The surface this minibinder covers combines a helical face, a stretch of strand and the adjoining loops, with aromatic and aliphatic side chains lying among charged ones. It belongs to 4a-hydroxytetrahydrobiopterin dehydratase from Chromatiaceae.

Target sequence: MNQGWNERQRPVRLERRLEFAEYEATRDFLDRAASLSERLAIYPDMSFGRTYVNITLHAEDDATEVGEALRQFAREIDALLKTEKTLDE

The 63-residue starting binder: PPIRPKREVHEAARNRFLEVLATGDAKYVRQLEALRSRAADPRLILMIDRDIREGREVVRAAQ

Structure prediction before any mutation:
């Protein structure tokens, strides 16, 4: 269901790993995610290579739980995947 | 070189690492190393260090 997103504590955050069939798919995702970040003013930490992206969405320093804005951002990220790739995770 | 705002350095590092991935050219790894010295945020520094390590592997594999 909510596969791939892990909610963590200390610090409060969401984490996800994405894998792509090839570099061009990874690059396209990164470009679209950057546009989404500018639209929503939410700037995740990202670590990536040719065929993978690791995403971390950090809650505010004093937060005790992941808020709805971050959960919606995570859903927007997942929506980007459905338009480009169908690799099963 | 002077310290730059976190977002400017992050975007530049992202773009340079994308060039490493696209080309395998060592010059982009050197540009990452220069950007690393301009970062002040600990999380950004960790990300750039990771990108440098991965970038060196990419360059080596392209030889």
């Amino acid at each position: 269901m909510n596969q791939g997103w892990n909610e963590r504590q200390r610090p409060v955050r969401l984490e996800r790993r994405l894998e792509f069939a090839e570099y061009e798919a990874t690059r396209d995702f990164l470009d679209r995610a950057a546009s989404l970040s500018e639209r929503l003013a939410i700037y995740p930490d990202m670590s990536f290579g040719r065929t993978y992206v690791n995403i971390t969405l950090h809650a505010e320093d004093d937060a005790t739980e992941v808020g709805e804005a971050l959960r919606q951002f995570a859903r927007e990220i997942d929506a980007l995947l459905k338009t480009e790739k169908t690799l099963d995770e | 070189p002077p310290i730059r705002p976190k977002r400017e350095v992050h975007e530049a590092a992202r773009n340079r690492f994308l060039e490493v991935l696209a080309t395998g050219d060592a010059k982009y790894v050197r540009q990452l190393e220069a950007l690393r010295s301009r970062a002040a945020d600990p999380r950004l520094i960790l990300m750039i260090d990771r990108d440098i390590r991965e970038g060196r592997e990419v360059v080596r594999a392209a030889q």

Every structure and every effect on binding described here was computed, and none was measured.

In the starting model, the binder's first helix laid Arg14, Phe17, Leu18, Leu21 and Ala22 across a target patch that included Tyr23, Leu30 and Phe48. Binder Arg7 reached target Glu38 and Tyr43, while Arg43, on the binder's third helix, met the target's strands. This design was the current lead when the trials began, and each variant was built from and compared with the lead of the moment.

The first trial, R14G, made predicted binding much weaker. Binder Arg14 had rested against target Leu30 and Phe48, hydrogen bonded to the Leu30 backbone and formed a salt bridge with target Asp31. The variant could not be placed reliably, but glycine offers no side chain for packing and also tends to loosen helices.

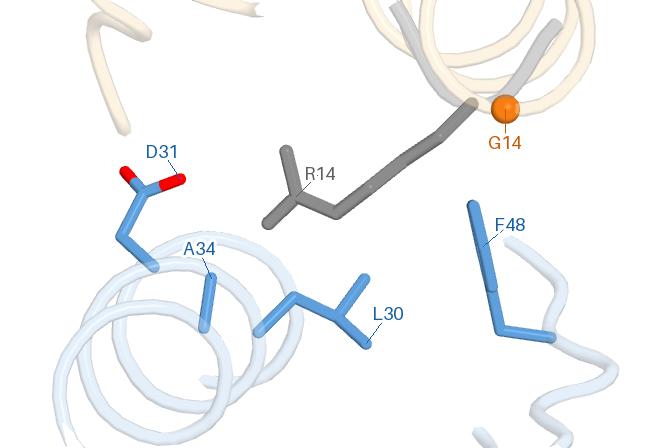
R14G overlaid on the lead's pose near target Leu30, Asp31 and Phe48, with the old side chain gray, the new one orange and target residues blue. Each close-up shows one of several predicted models, with close polar atoms joined by dashes; the text follows the consensus of the predictions, so the two can differ.

R14H, at the same position, was also computed to be highly unfavorable and gave no dependable binding geometry. A short, polar ring may be a poor replacement for arginine's long aliphatic stem against target Leu30 and Phe48.

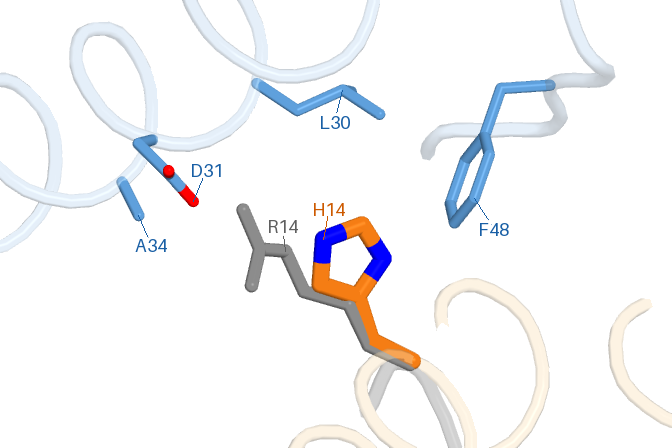
R14H overlaid on the lead's pose beside target Leu30, Asp31 and Phe48.

On the third helix, M47F was predicted to destabilize the complex severely. Binder Met47 had only grazed target Met46, and the variant's placement was uncertain, so the contacts explain little. Perhaps a rigid ring did not fit where flexible methionine had.

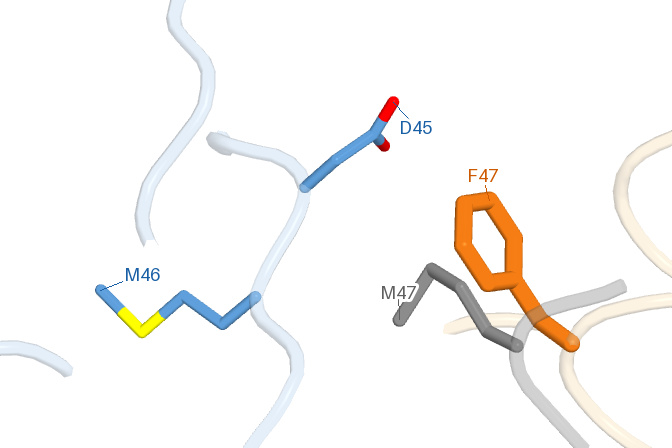
M47F with target Asp45 and Met46.

R43L produced a far poorer predicted binder. Binder Arg43 had formed a salt bridge with target Asp45 and lain against target His58, hydrogen bonding to it. Leucine can make neither polar interaction, which may be why no convincing complex emerged.

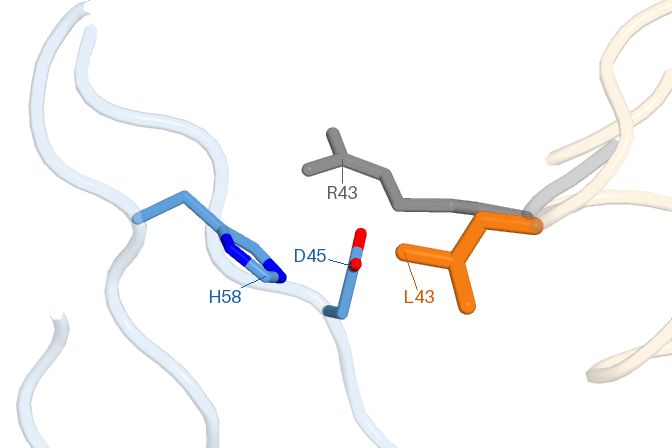
R43L overlaid on the lead's pose near target Asp45 and His58.

With F17R, predicted binding was much weaker. Binder Phe17 had leaned on target Phe48, one aromatic ring against another. The arginine's position was unresolved, though a charged group probably suits that nonpolar partner badly.

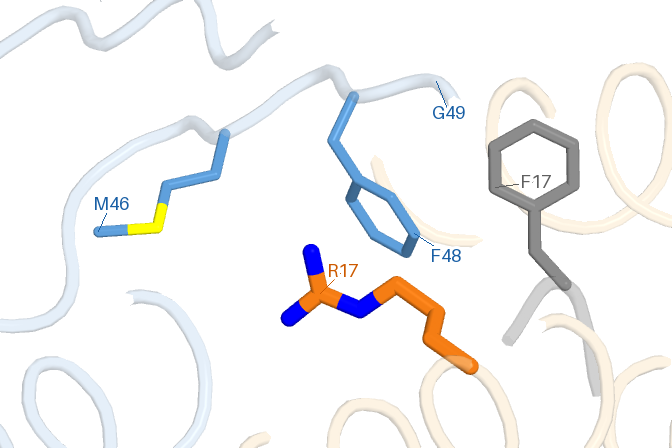
F17R beside target Met46, Phe48 and Gly49.

Pairing R14G with L21I was computed to be strongly unfavorable, and left the docking uncertain. Binder Leu21 had nestled among target Tyr23, Phe48, Gly49 and Arg50, its backbone hydrogen bonding to that arginine. Since R14G was very damaging alone, this trial says little about isoleucine.

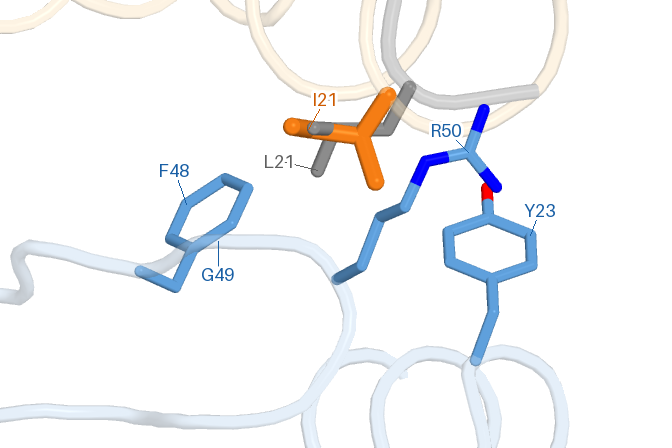
L21I overlaid on the lead's pose among target Tyr23, Phe48, Gly49 and Arg50.

R7F together with L21D gave a much poorer predicted binder, with no trustworthy pose. Binder Arg7 had paired with target Glu38 and touched Tyr43, and phenylalanine cannot keep that salt bridge. Aspartate, meanwhile, brought a charge to binder Leu21's largely nonpolar seat. Either substitution could be responsible.

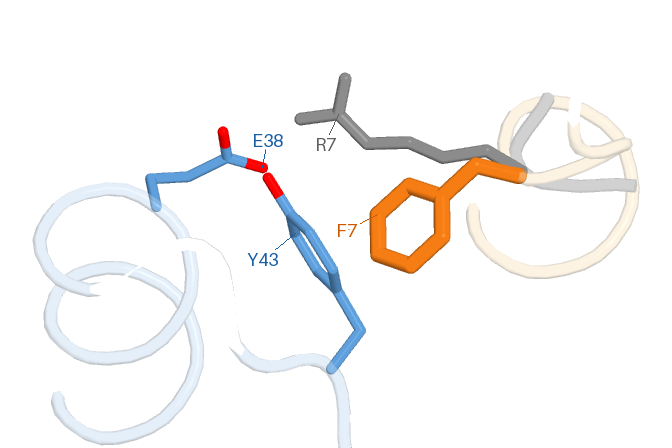
R7F overlaid on the lead's pose near target Glu38 and Tyr43.

R43Q weakened predicted binding. Unlike arginine, which had engaged target Asp45 and His58, glutamine found no lasting partner. The binder shifted, and its Arg14 lost both the hydrogen bond to target Leu30 and the salt bridge to Asp31. This suggests that a contact on one helix can help position another.

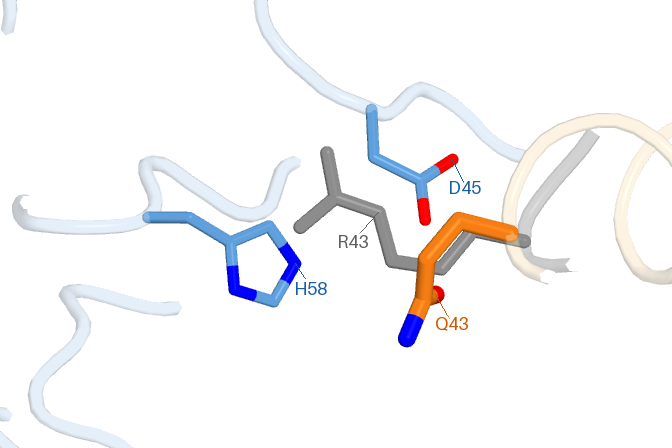
R43Q with target Asp45 and His58.

The double substitution F17L and L18I was predicted to destabilize the complex. Binder Phe17 and Leu18 had both touched target Phe48, with Leu18 also meeting target Arg27 and hydrogen bonding through its backbone to Tyr23. The new contacts could not be assigned. Both replacements are hydrophobic, so shape probably matters at one or both sites.

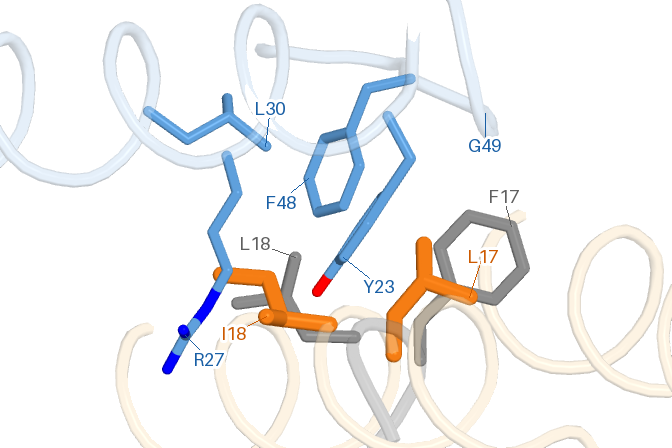
F17L and L18I near target Tyr23, Arg27, Leu30 and Phe48.

Combining R7N and L21E left predicted binding far weaker and the binder's placement in doubt. Asparagine lacks the charge that binder Arg7 had offered target Glu38, while glutamate would be costly to bury against target Tyr23 and Phe48. Their effects cannot be separated.

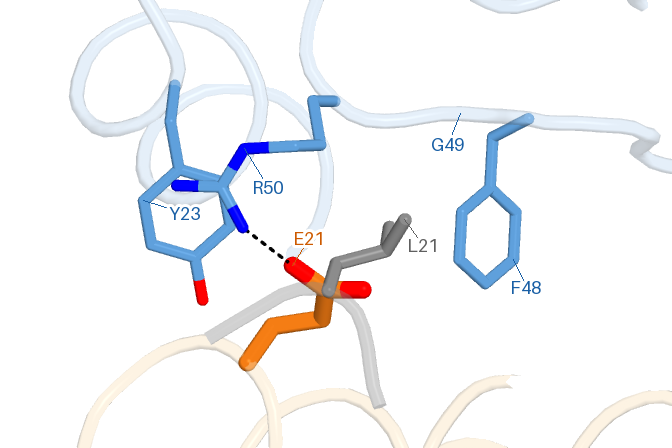
L21E among target Tyr23, Phe48, Gly49 and Arg50.

F17I with R50Y was computed to be unfavorable. The binder's own Arg50, on its third helix, had only brushed target Ser47, whereas its Phe17 had packed against target Phe48. Losing that aromatic pairing is a plausible cause, but with two changes and no reliable model, the tyrosine cannot be cleared.

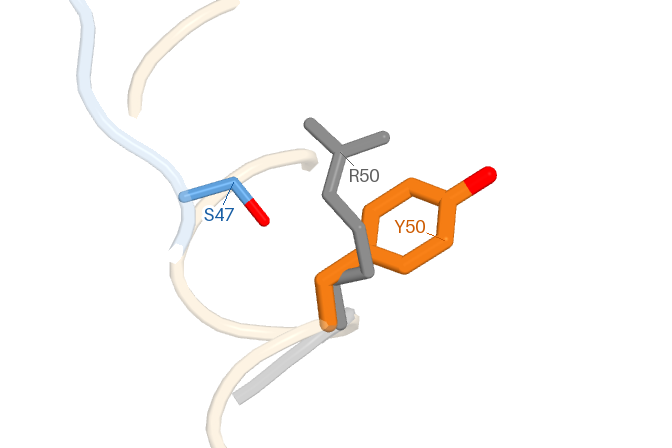
Binder R50Y overlaid on the lead's pose beside target Ser47.

R43H made a poorer predicted binder, whose orientation was unclear. Histidine is shorter than arginine and mostly neutral, so it is unlikely to keep the salt bridge to target Asp45. Like glutamine, it cost less than leucine, consistent with a polar site that prefers a long, positive side chain.

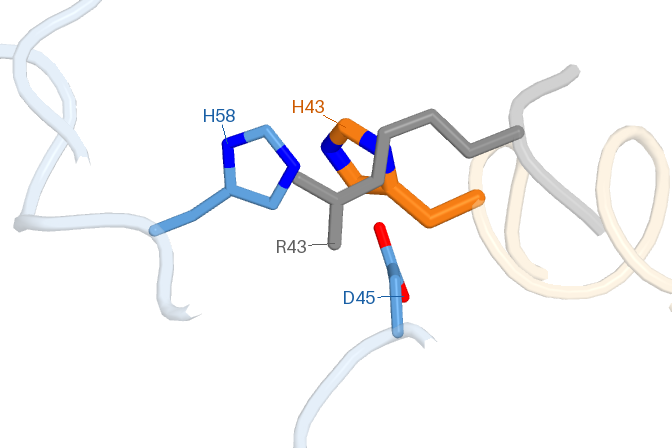
R43H with target Asp45 and His58.

M47W and R50F together were predicted to destabilize the complex greatly. The original residues had made only glancing contact with target Met46 and Ser47, and the variant found no well-defined pose. As with M47F, aromatic bulk may have crowded the target's strand.

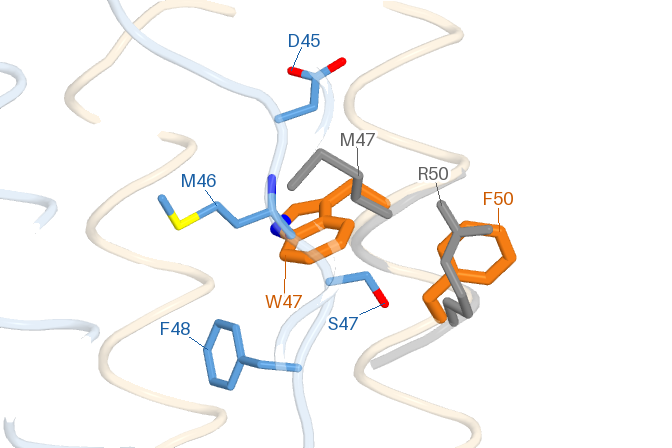
M47W and R50F overlaid on the lead's pose along target Asp45, Met46, Ser47 and Phe48.

With R16L, predicted binding was much stronger, and the variant became the current lead. Neither arginine nor leucine at this first-helix position touched the target consistently, so direct contacts do not explain the gain. Elsewhere, binder Arg7, His10 and Arg14 gained packing against target Glu38, Tyr43 and Ala34, respectively, while binder Arg43 lost its hydrogen bond to target His58. Leucine may have steadied the binder's fold or adjusted how the helix was presented.

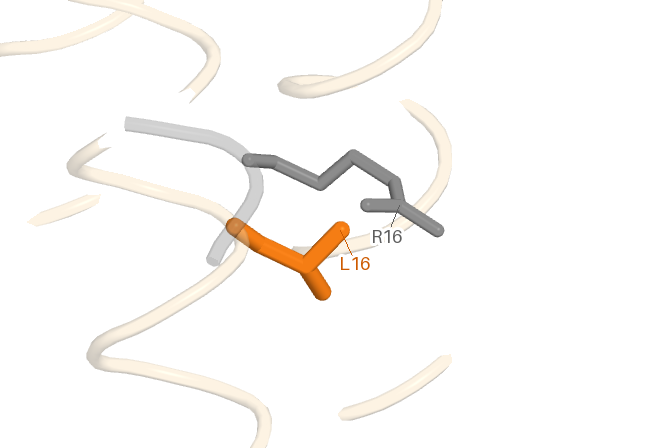
R16L, with no target residue close enough to be drawn.

H10V, made with Leu16 in place, was computed to be highly unfavorable. Binder His10 had lain against target Tyr43 and hydrogen bonded to the Pro44 backbone, and valine kept neither contact. Also lost were binder Arg14's packing on target Ala34, binder Met47's on target Asp45, and a salt bridge from binder Arg43 to target Asp61. Valine's short, nonpolar side chain apparently could not hold this target loop.

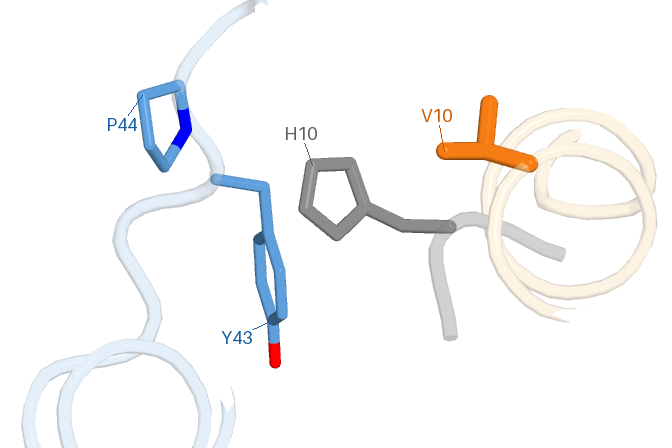
H10V beside target Tyr43 and Pro44.

F17M plus L18R gave a far poorer predicted binder. Methionine still touched target Phe48. Binder Leu18 had contacted target Tyr23, Arg27 and Phe48, whereas arginine kept Phe48, met Leu30 and formed a salt bridge with Asp31, giving up the backbone hydrogen bond to Tyr23. Other contacts rearranged too, with binder Leu21 trading packing on target Arg50 for Tyr23. The new salt bridge evidently did not compensate, though neither substitution can be blamed alone.

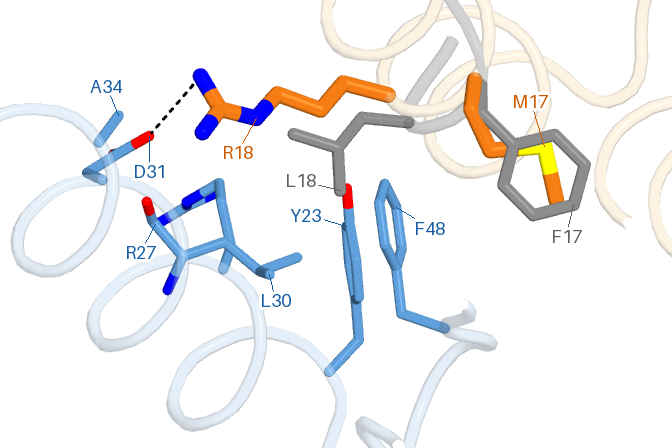
F17M and L18R near target Tyr23, Arg27, Leu30, Asp31 and Phe48.

R4L with R14I was predicted to stabilize the complex, and both joined R16L in the current lead. Binder position 4, in a loop, had no persistent target contact before or after. At position 14, arginine had packed on target Leu30 and Ala34 and hydrogen bonded to the Leu30 backbone, while isoleucine settled against target Phe48. Arginine was therefore dispensable in this background. Isoleucine may supply aliphatic packing that glycine and histidine could not, but those were tried in the starting design, and R4L may share the credit.

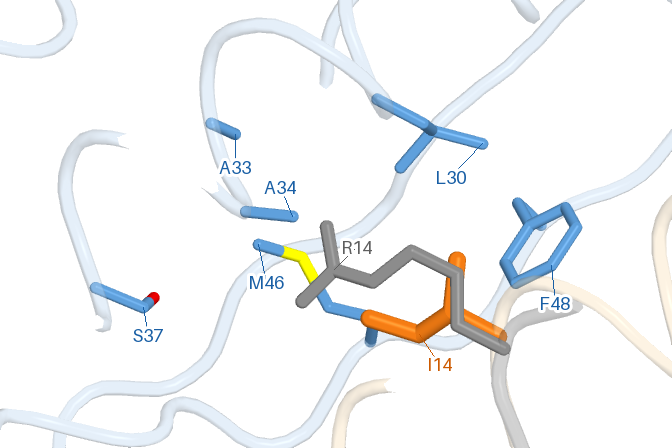
R14I among target Leu30, Ala34, Met46 and Phe48.

H10S with L18M made predicted binding much weaker, and the variant could not be docked with confidence. Serine is probably too small to reproduce binder His10's contacts with target Tyr43 and Pro44, and methionine may fit less snugly than binder Leu18 among target Tyr23, Arg27, Leu30 and Phe48. The H10V result casts suspicion on the serine without settling the matter.

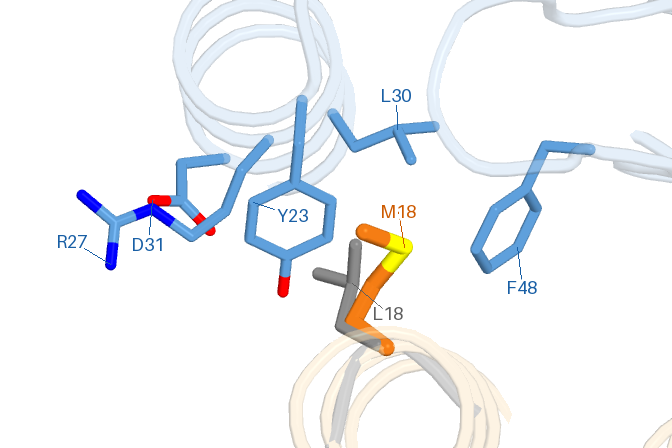
L18M overlaid on the lead's pose near target Tyr23, Arg27, Leu30 and Phe48.

The best design of the series carried R4L, R14I and R16L. It was a far better predicted binder than the start, with a confidently modelled interface.

Its sequence: PPILPKREVHEAAINLFLEVLATGDAKYVRQLEALRSRAADPRLILMIDRDIREGREVVRAAQ

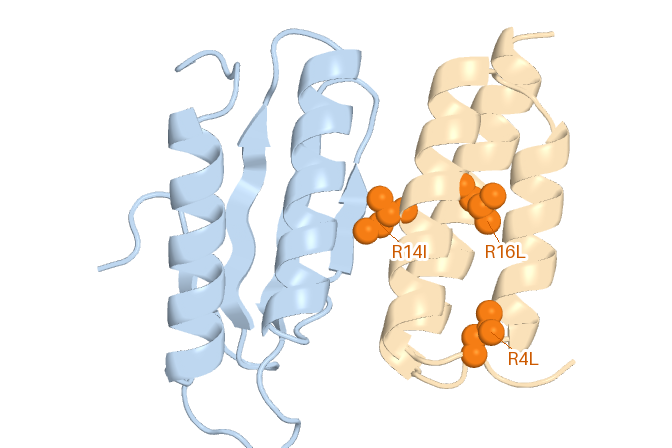
The whole final complex, with the target pale blue, the binder pale orange and the R4L, R14I and R16L side chains as orange spheres.

Against this target, the predictions favor a hydrophobic helix face around target Phe48. Binder Ile14, Phe17, Leu18 and Leu21 all touched that ring, and binder Leu18 and Ala22 covered target Tyr23. The preferred pattern was aliphatic bulk at 14, an aromatic ring at 17 and leucines at 18 and 21, although those leucines were only changed alongside other residues. Earlier in the helix, histidine at 10 suited the target's Tyr43 and Pro44 loop by providing both a ring and a hydrogen bond, with binder Lys6 and Arg7 also resting on Tyr43.

On the third helix, the predictions favor long, flexible side chains. Binder Arg43 engaged target His58 and Asp61 in the final model, binder Met47 lay against target Asp45, and binder Arg50 paired with that aspartate while hydrogen bonding to the target's Met46 backbone. Away from direct contact, leucine was much preferred to arginine at binder position 16. The computed results argue against glycine or histidine at 14, charges at 17, 18 or 21, small side chains at 10, aromatic bulk at 47 and giving up the arginine at 43.